Designing a minibinder for a Bacillaceae transglutaminase

The binder covers a surface of strands and loops on protein-glutamine gamma-glutamyltransferase from Bacillaceae. This surface is rich in tyrosine and histidine, with charged side chains scattered among them, and the 66-residue binder lies across it as two helices joined by a loop. All structures and outcomes here are computed predictions, and none comes from an assay.

Target sequence: MGNEMIQIAGRPYQNLNSLNLDNLENGIANKMADANTVYSYPSQKDFLFELRYRKHMIESSKQMSEGKAVFTTFAYAACNPACWNLTGAGGFMLKDGVNPSDAITDIFTNSQQYAFECATACVILFYHAVLKTISRPDFNRLFQNLYLYSWHTDPDLGLHTFYGDHILPGDVVYFSNPDYSQENPWYRGENAVLMEDGRYFGHGLGIMTGDEIIDFLNEMRREGSSQPAYLTNLITRLSFNSTAGYGVSQWSRQKKHHWVAHHNKDSISRMRYQRYLYKGHSSQR

Starting binder: MKELKKERRFLRRWIRSTKRSIRDLRAEFPGSKDPQVLEYLEFLLEDLAELQINLRDVEEEIARRQ

Predicted structure:
């Protein structure tokens, strides 16, 4: 197995077997080892942290897929009012006195009370995977004032986007649909988590191959379109500078872009929809 | 009211962050004609416009309740 692309403390790491990794963690480590880019960590602890986080990202994606949370637009967003205040934009603002860890967990344990769109789904997965990886006291200390709305995140989450051609399980990627039908603007694209088996989880679509996602998005194009949907080179990951404690994340060595913001942007906000109804206009949009 | 003022603070902060992302993307790929870069820039600009509308809505609601 080629492991020269994994470096710990500046040295090639050649003995993955000594780490007692489970099958999923081994699969991720092997993809890193076979990459055409270097994955460098200041310590073995930092490397293991990333593997465990990525495992939890995949497990959280499966839990969301199997749960009852509904895909919807910001106009129809819903949350458990015991944990969250629903804002005029359709976001979920953490209620005063509620622990962030409890509120994030609630999205999975009481999933029938939640409805959100795909960018918010990705952010929820990022928070939940981190929660499963670090202690609850550390999570609650780092993320005291959560607001879940599209790609908005606490800076300590370390969310960043860059162009790349090597994806790992637990990464979020973006499928673009340039010729999408304006009747279904939420299919302008799809944010999806790469799963351990090479399929993708998209909130609202489920777990599919990349070709299945592309075929689905192509069906959502306007009449007469010939420009196909496609997988972009955008990758969204976490940097673990805050969540891993002392480590500088391998991802901080790659060029960074700000957050991925590919979602149903033509959807009216909850507040504007309610104001439209108040002024006597039709709600047929 | 306290919830609206919290939302205003988050929106202001996120608008600053989005403006920084736009600046950084333009600096990384100056004059780029790459369709993916242009599409991503378009999405960031659209997000900024949506955030500014949301901020205006929140500010108007705060003013109306005062």
């Amino acid at each position: 197995m080629g492991n020269e692309m994994i470096q710990i403390a500046g040295r090639p790491y050649q003995n993955l077997n000594s780490l007692n990794l489970d099958n999923l963690e081994n699969g991720i480590a092997n993809k890193m080892a076979d990459a055409n880019t270097v994955y460098s960590y200041p310590s073995q602890k930092d490397f293991l942290f990333e593997l465990r986080y990525r495992k939890h990202m995949i497990e959280s994606s499966k839990q969301m897929s199997e749960g009852k949370a509904v895909f919807t637009t910001f106009a129809y967003a819903a949350c458990n009012p015991a944990c969250w205040n629903l804002t005029g934009a359709g976001g979920f603002m953490l209620k005063d006195g509620v622990n962030p860890s409890d509120a994030i967990t609630d999205i999975f344990t009481n999933s029938q009370q939640y409805a959100f769109e795909c960018a918010t789904a990705c952010v929820i997965l990022f928070y939940h995977a981190v929660l499963k990886t670090i202690s609850r006291p550390d999570f609650n200390r780092l993320f005291q004032n959560l607001y879940l709305y599209s790609w908005h995140t606490d800076p300590d989450l370390g969310l960043h986007t860059f162009y790349g051609d090597h994806i790992l399980p637990g990464d979020v990627v973006y499928f673009s649909n340039p010729d999408y039908s304006q009747e279904n603007p939420w299919y302008r694209g799809e944010n999806a988590v790469l799963m351990e088996d090479g399929r993708y989880f998209g909130h609202g679509l489920g777990i599919m191959t990349g070709d299945e996602i592309i075929d689905f998005l192509n069906e959502m194009r306007r009449e007469g379109s010939s420009q196909p949907a496609y997988l972009t080179n955008l990758i969204t990951r976490l940097s673990f500078n805050s969540t891993a404690g002392y480590g500088v994340s391998q991802w901080s060595r790659q060029k960074k872009h700000h957050w991925v913001a590919h979602h149903n942007k033509d959807s009216i906000s909850r507040m504007r929809y309610q104001r439209y109804l108040y002024k006597g206009h039709s709600s047929q949009r | 009211m306290k919830e609206l003022k919290k939302e205003r603070r988050f929106l202001r902060r996120w608008i600053r962050s989005t403006k920084r992302s736009i600046r950084d993307l333009r600096a990384e790929f100056p004059g780029s004609k790459d369709p993916q870069v242009l599409e991503y820039l378009e999405f960031l600009l659209e997000d900024l416009a949506e955030l500014q509308i949301n901020l205006r809505d929140v500010e108007e609601e705060i003013a109306r309740r005062q």

At the start, the binder's first helix meets target Met93, Asp96, Tyr147 and His152. Its connecting loop rests on target Tyr163, and its second helix runs past target Tyr230, Leu234 and Arg188 toward Arg275.

For the Y40Q/N54L/D57N variant, predicted affinity improves over the start. In the second helix, binder Gln40 keeps the tyrosine's contact with target Leu234 and lies against Trp259 instead of hydrogen bonding to its backbone. Binder Leu54 gives up a hydrogen bond to target Tyr149, and binder Asn57 loses salt bridges to target Arg272 and Arg275. The binder also shifts position. These losses do not explain the gain, and no single substitution can be credited. All three are carried forward.

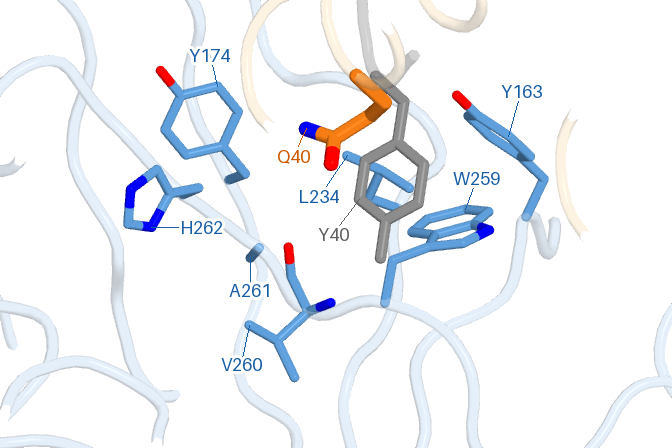
Y40Q near target Leu234, Trp259 and Val260, with the old side chain gray, the new one orange and target residues blue. Dashes in these pictures mark polar contacts in a single prediction; the text counts only contacts that most of the models share.

The modeled complex suggests that K2R/Q40N/F43Y loosens binding relative to the best design so far. Binder Arg2 preserves a salt bridge to target Asp96, and binder Tyr43 adds hydrogen bonds to target Tyr174 and Arg188. Binder Asn40, one carbon shorter than glutamine, only grazes target Leu234 and Trp259. That lost packing may outweigh the new bonds.

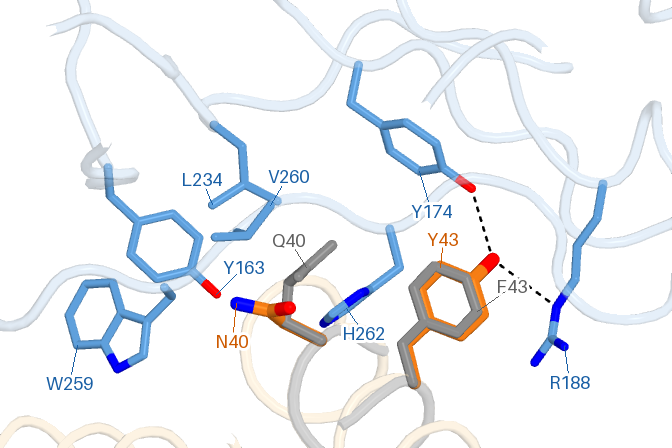
F43Y and Q40N with target Tyr174, Arg188, Leu234 and Trp259.

The binder bearing F10H is predicted to engage the target more tightly than the best design so far does. In the first helix, binder His10 still lies against target Met93 and Tyr147, and it adds hydrogen bonds to target His152 and the backbone of Asn145. A ring with nitrogen atoms probably suits this partly polar site better than phenylalanine does. The substitution is kept.

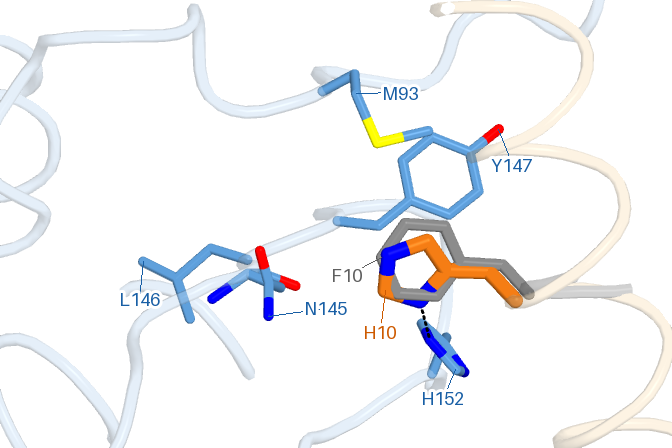
F10H among target Met93, Asn145, Tyr147 and His152.

E3D/R20K/L44F is likely a setback. Binder Asp3 retains the hydrogen bond to target Asn85, while binder Lys20 loses a faint contact with target His258. Binder Phe44 presses on target His262, where leucine only brushed Trp259 and Val260. The binder moves, perhaps to make room for the ring, and loses both its Ser21 hydrogen bond to the target Trp259 backbone and its Glu42 salt bridge to target Arg188.

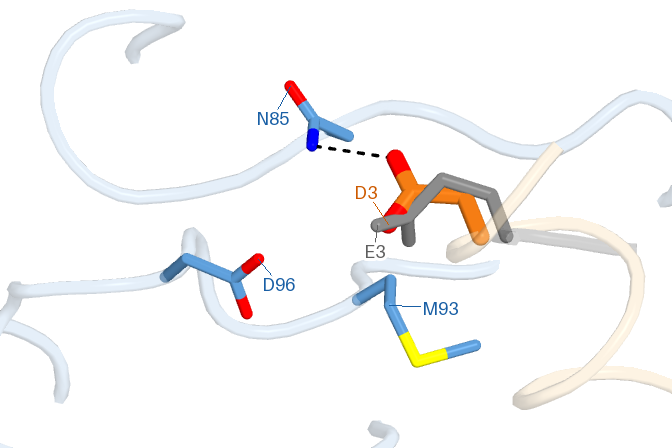
E3D beside target Asn85, Met93 and Asp96.

For the V37W/E39V/D47Y variant, computed affinity declines sharply. The original second-helix residues touch target Tyr163, hydrogen bond to Ser176 and rest on His263, respectively, but none of their replacements holds a lasting contact. The binder is displaced, and its Ser21 and Glu42 links break again. Added bulk and the loss of a polar partner could both contribute.

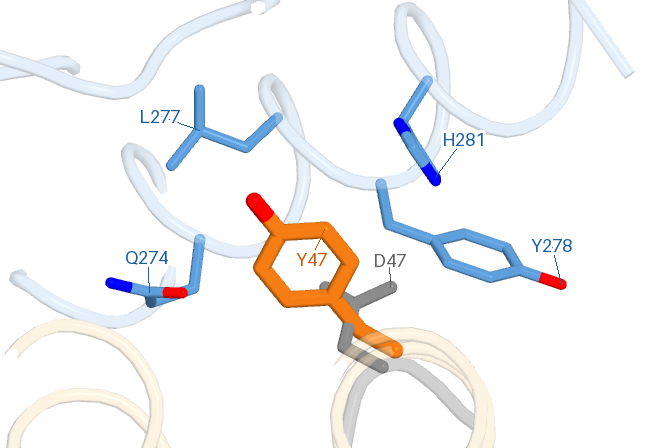
D47Y, with the old binder laid onto the new pose, near target Gln274, Leu277, Tyr278 and His281.

Modeling suggests that H10Y/Q40E greatly loosens binding. Binder Tyr10 hydrogen bonds to the backbone of target Asn145 and Leu146 but lacks histidine's bond to target His152. Binder Glu40, now charged, leaves the neighborhood of target Leu234 for His258. As the binder shifts, its Phe29 comes away from target Tyr163. Either substitution could be responsible.

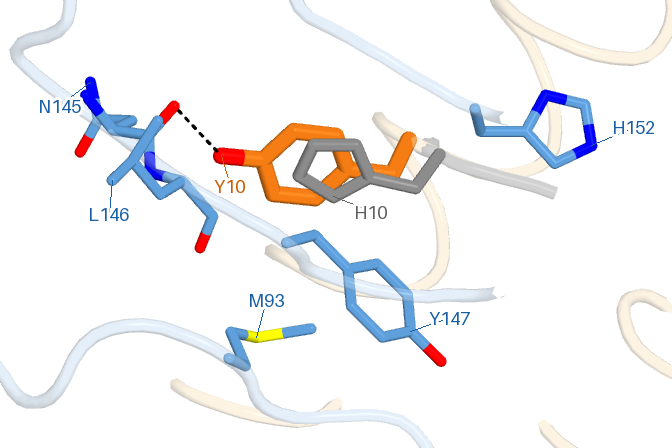
H10Y with target Met93, Asn145, Leu146, Tyr147 and His152.

The binder bearing E3M/E46D/I53V is expected to hold the target less tightly than the best design so far does. Binder Met3 trades a hydrogen bond for packing against target Asn85, Thr87 and Met93, and binder Val53 loses only glancing contacts. Binder Asp46 still pairs with target Lys265 but no longer with Arg188, which also loses binder Glu42. Losing both acidic partners of that arginine is a plausible cost.

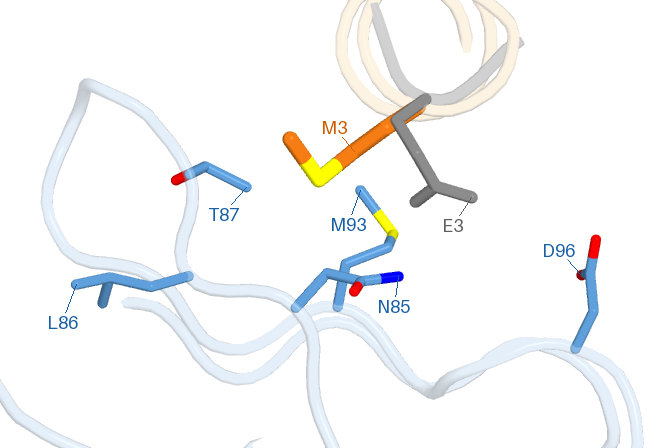
E3M beside target Asn85, Thr87, Met93 and Asp96.

K2M/L25V/E42D is a predicted setback. Uncharged binder Met2 cannot form lysine's salt bridge to target Asp96, and the shorter binder Asp42 no longer reaches target Arg188. Binder position 25 has no stable target contact with either residue, so any effect there is presumably indirect. The lost charge pairs offer the simplest explanation.

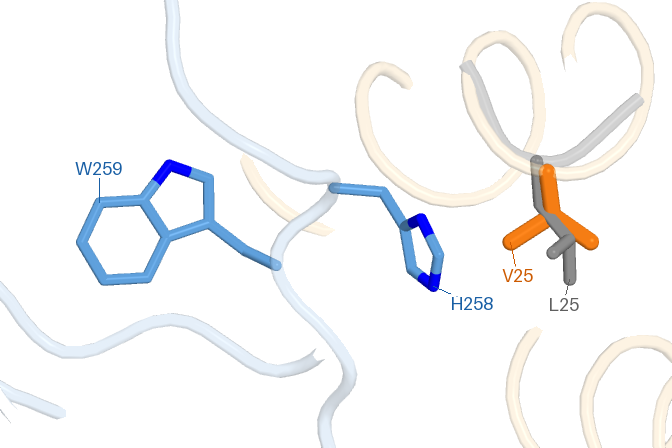
L25V shown with target His258 and Trp259.

For the D24T/A49V/E50R variant, predicted affinity holds steady. Binder position 24 stays at the fringe of the interface, and position 49 stays out of contact. Binder Arg50 rests on target Asn264, where glutamate only skimmed Lys265. Such marginal contacts may be why even a charge reversal is tolerated. The substitutions are not kept.

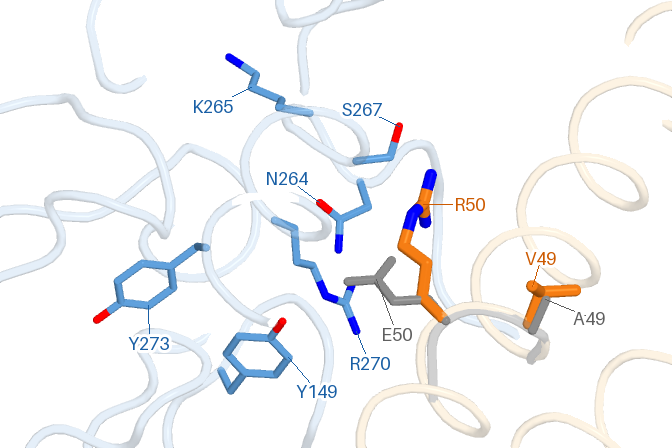
E50R and A49V with target Tyr149, Asn264 and Lys265.

The modeled complex suggests that K6R leaves binding about the same. Like lysine, binder Arg6 lies against target Met93 and pairs with Asp96, and it adds a hydrogen bond to the target Leu94 backbone. Binder Lys2 meanwhile loses its own bridge to target Asp96, possibly canceling the gain. The binder keeps Lys6.

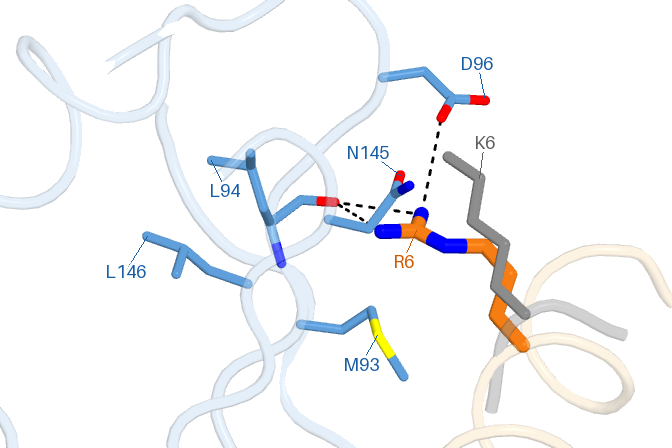
K6R beside target Met93, Leu94 and Asp96.

With E7Q/F43I, the binder is predicted to engage the target less tightly. Binder Gln7 stays on target Thr87 and also reaches Met93. Binder Ile43 still touches target Arg188 but loses phenylalanine's contact with Tyr174. A branched aliphatic side chain probably cannot span these residues as a flat ring does, though the lost charge at binder position 7 may also matter.

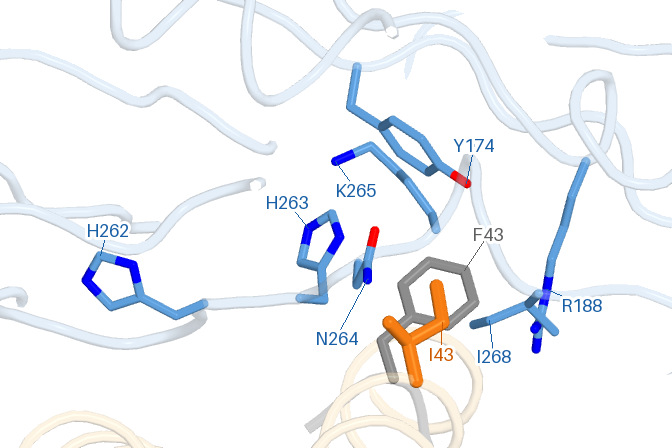
F43I near target Tyr174, Arg188 and His262.

E50D/N57K is likely a wash. Either acid at binder position 50 only grazes target Lys265. Binder Lys57 exchanges a faint contact with target Tyr278 for equally faint ones with Tyr276 and Leu277. Neither position seems to contribute much here, and the variant is set aside.

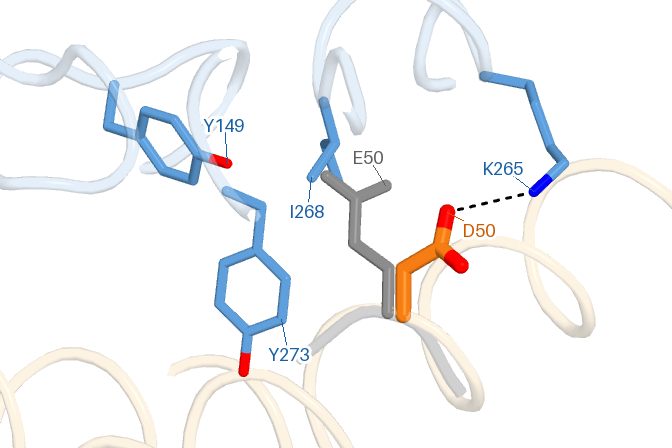
E50D with target Tyr149, Lys265, Ile268 and Tyr273.

For the E3H/V37Y/N57D variant, computed affinity is about unchanged. Binder His3 removes a negative charge close to target Asp96 but gives up the hydrogen bond to Asn85. Binder Tyr37 touches target Tyr163 more lightly than valine does, while binder Asp57 regains target Met271 and the salt bridge to Arg275. Gains and losses may balance, and the best design so far stands.

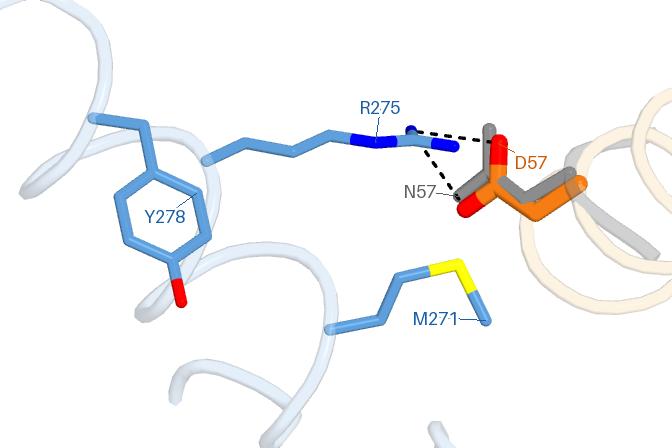
N57D beside target Met271, Arg275 and Tyr278.

The model suggests that W14F/P35R tightens binding relative to the best design so far. Binder Phe14 stays on target His152 but meets Tyr147 in place of Tyr149 and Ser150. Early in the second helix, binder Arg35 lies along target Tyr230 and hydrogen bonds to it, where proline had no lasting contact. Binder Arg13 gains a hydrogen bond to the target Thr153 backbone, although binder His10 loses its bond to target His152. The smaller ring, the longer reach of arginine or both may account for the gain. Both are carried forward.

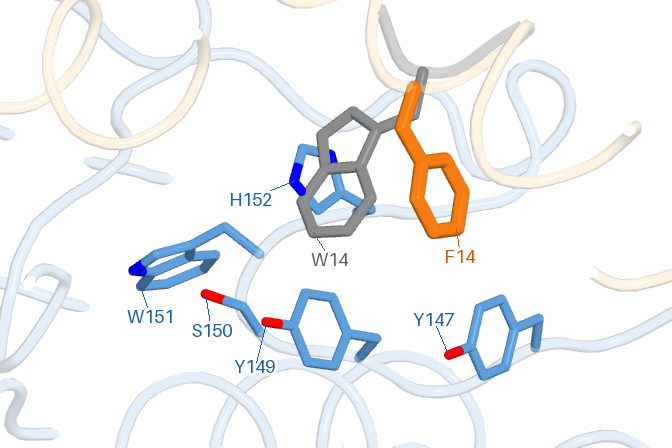
W14F among target Tyr147, Tyr149, Ser150 and His152.

The binder bearing F43P/E46Y/L54F is predicted to engage the target far less tightly. It cannot be placed reliably, so its new contacts are unknown. The substitutions remove the binder's ring against target Tyr174 and Arg188, one of its salt bridges to that arginine, and its leucine against target Ala89 and Tyr149. Proline also lacks a backbone amide hydrogen and may disrupt the second helix.

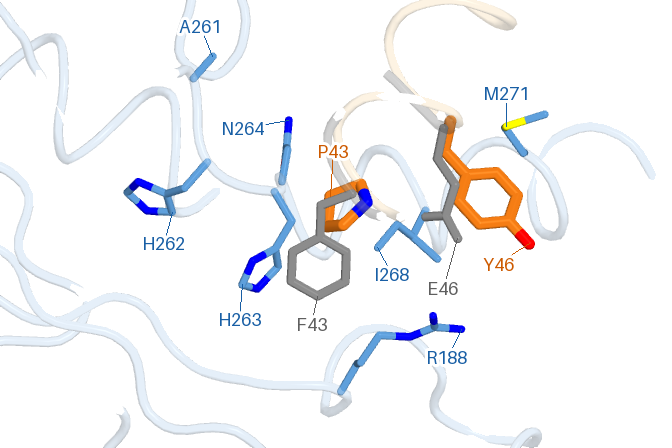
F43P and E46Y shown with target Arg188, Ala261, His262 and His263.

Q36I/D47Q/N57I is a wash in the predictions. Binder Ile36 loses glutamine's hydrogen bonds to target Asn233 but keeps the packing against Tyr163, Tyr230 and Thr232 and adds Leu234. Binder Gln47 loses a hydrogen bond to target His152, while binder Ile57 settles on target Tyr273. New nonpolar contacts may offset the lost polar ones. The variant is not adopted.

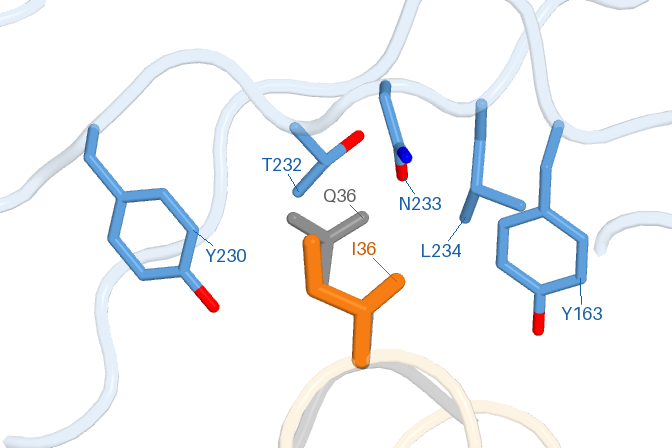
Q36I among target Tyr163, Tyr230, Thr232, Asn233 and Leu234.

For the H10F/F14W/Q36E variant, predicted affinity declines steeply. Binder Phe10 moves from target Met93 and Asn145 toward Tyr149 and His152, and binder Trp14 swaps target Tyr147 for Tyr149. Binder Glu36 loses packing against target Tyr230 and Thr232, along with the hydrogen bond to the Asn233 side chain. Undoing the favorable F10H probably contributes, but its share cannot be separated from that of the larger ring or the new charge.

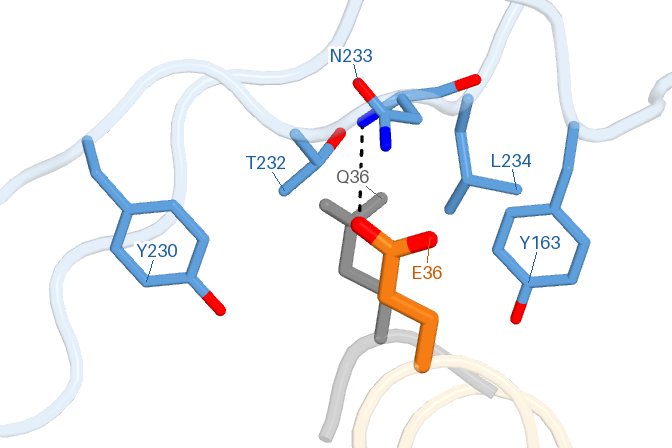
Q36E among target Tyr163, Tyr230, Thr232, Asn233 and Leu234.

The best design overall carries F10H/W14F/P35R/Y40Q/N54L/D57N. It is predicted to bind far better than the starting design, and its interface is modeled with confidence.

Final binder: MKELKKERRHLRRFIRSTKRSIRDLRAEFPGSKDRQVLEQLEFLLEDLAELQILLRNVEEEIARRQ

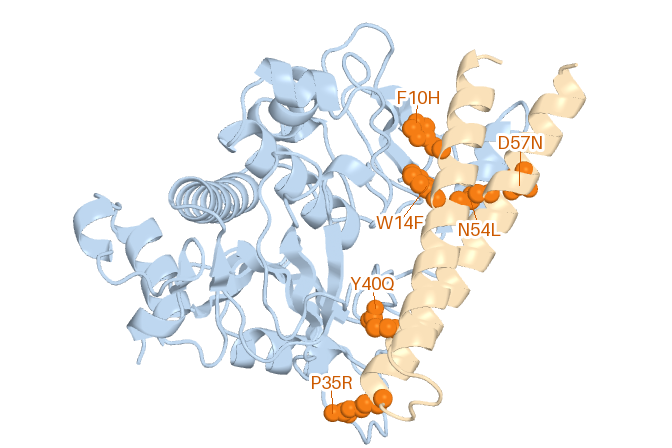
The whole final complex, with the target pale blue, the binder pale orange and side chains that differ from the start as orange spheres.

On the binder's first helix, the predictions favor compact rings. Histidine at position 10, against target Met93, Asn145 and Tyr147, is the only substitution shown to help by itself. Phenylalanine at binder position 14, against target Tyr147 and His152, is favored together with arginine at binder position 35, which reaches target Tyr230. Basic residues at binder positions 2 and 6 complement target Asp96, with lysine and arginine serving about equally at 6.

On the second helix, the predictions favor phenylalanine at binder position 43, against target Tyr174 and Arg188, with glutamates at 42 and 46 long enough to pair with that arginine. Binder Phe29, Gln36 and Val37 cover target Tyr163, and isoleucine also appears tolerable at 36. Glutamine is the preferred residue at binder position 40, beside target Leu234. Binder positions 50 and 57 accept varied side chains with little predicted change.

The predictions argue against shortening the acids around target Arg188, replacing binder Phe43 (especially with proline), shortening or charging binder Gln40, and adding large rings at binder positions 44 and 47. Each of these cautions is inferred from variants that combine several substitutions.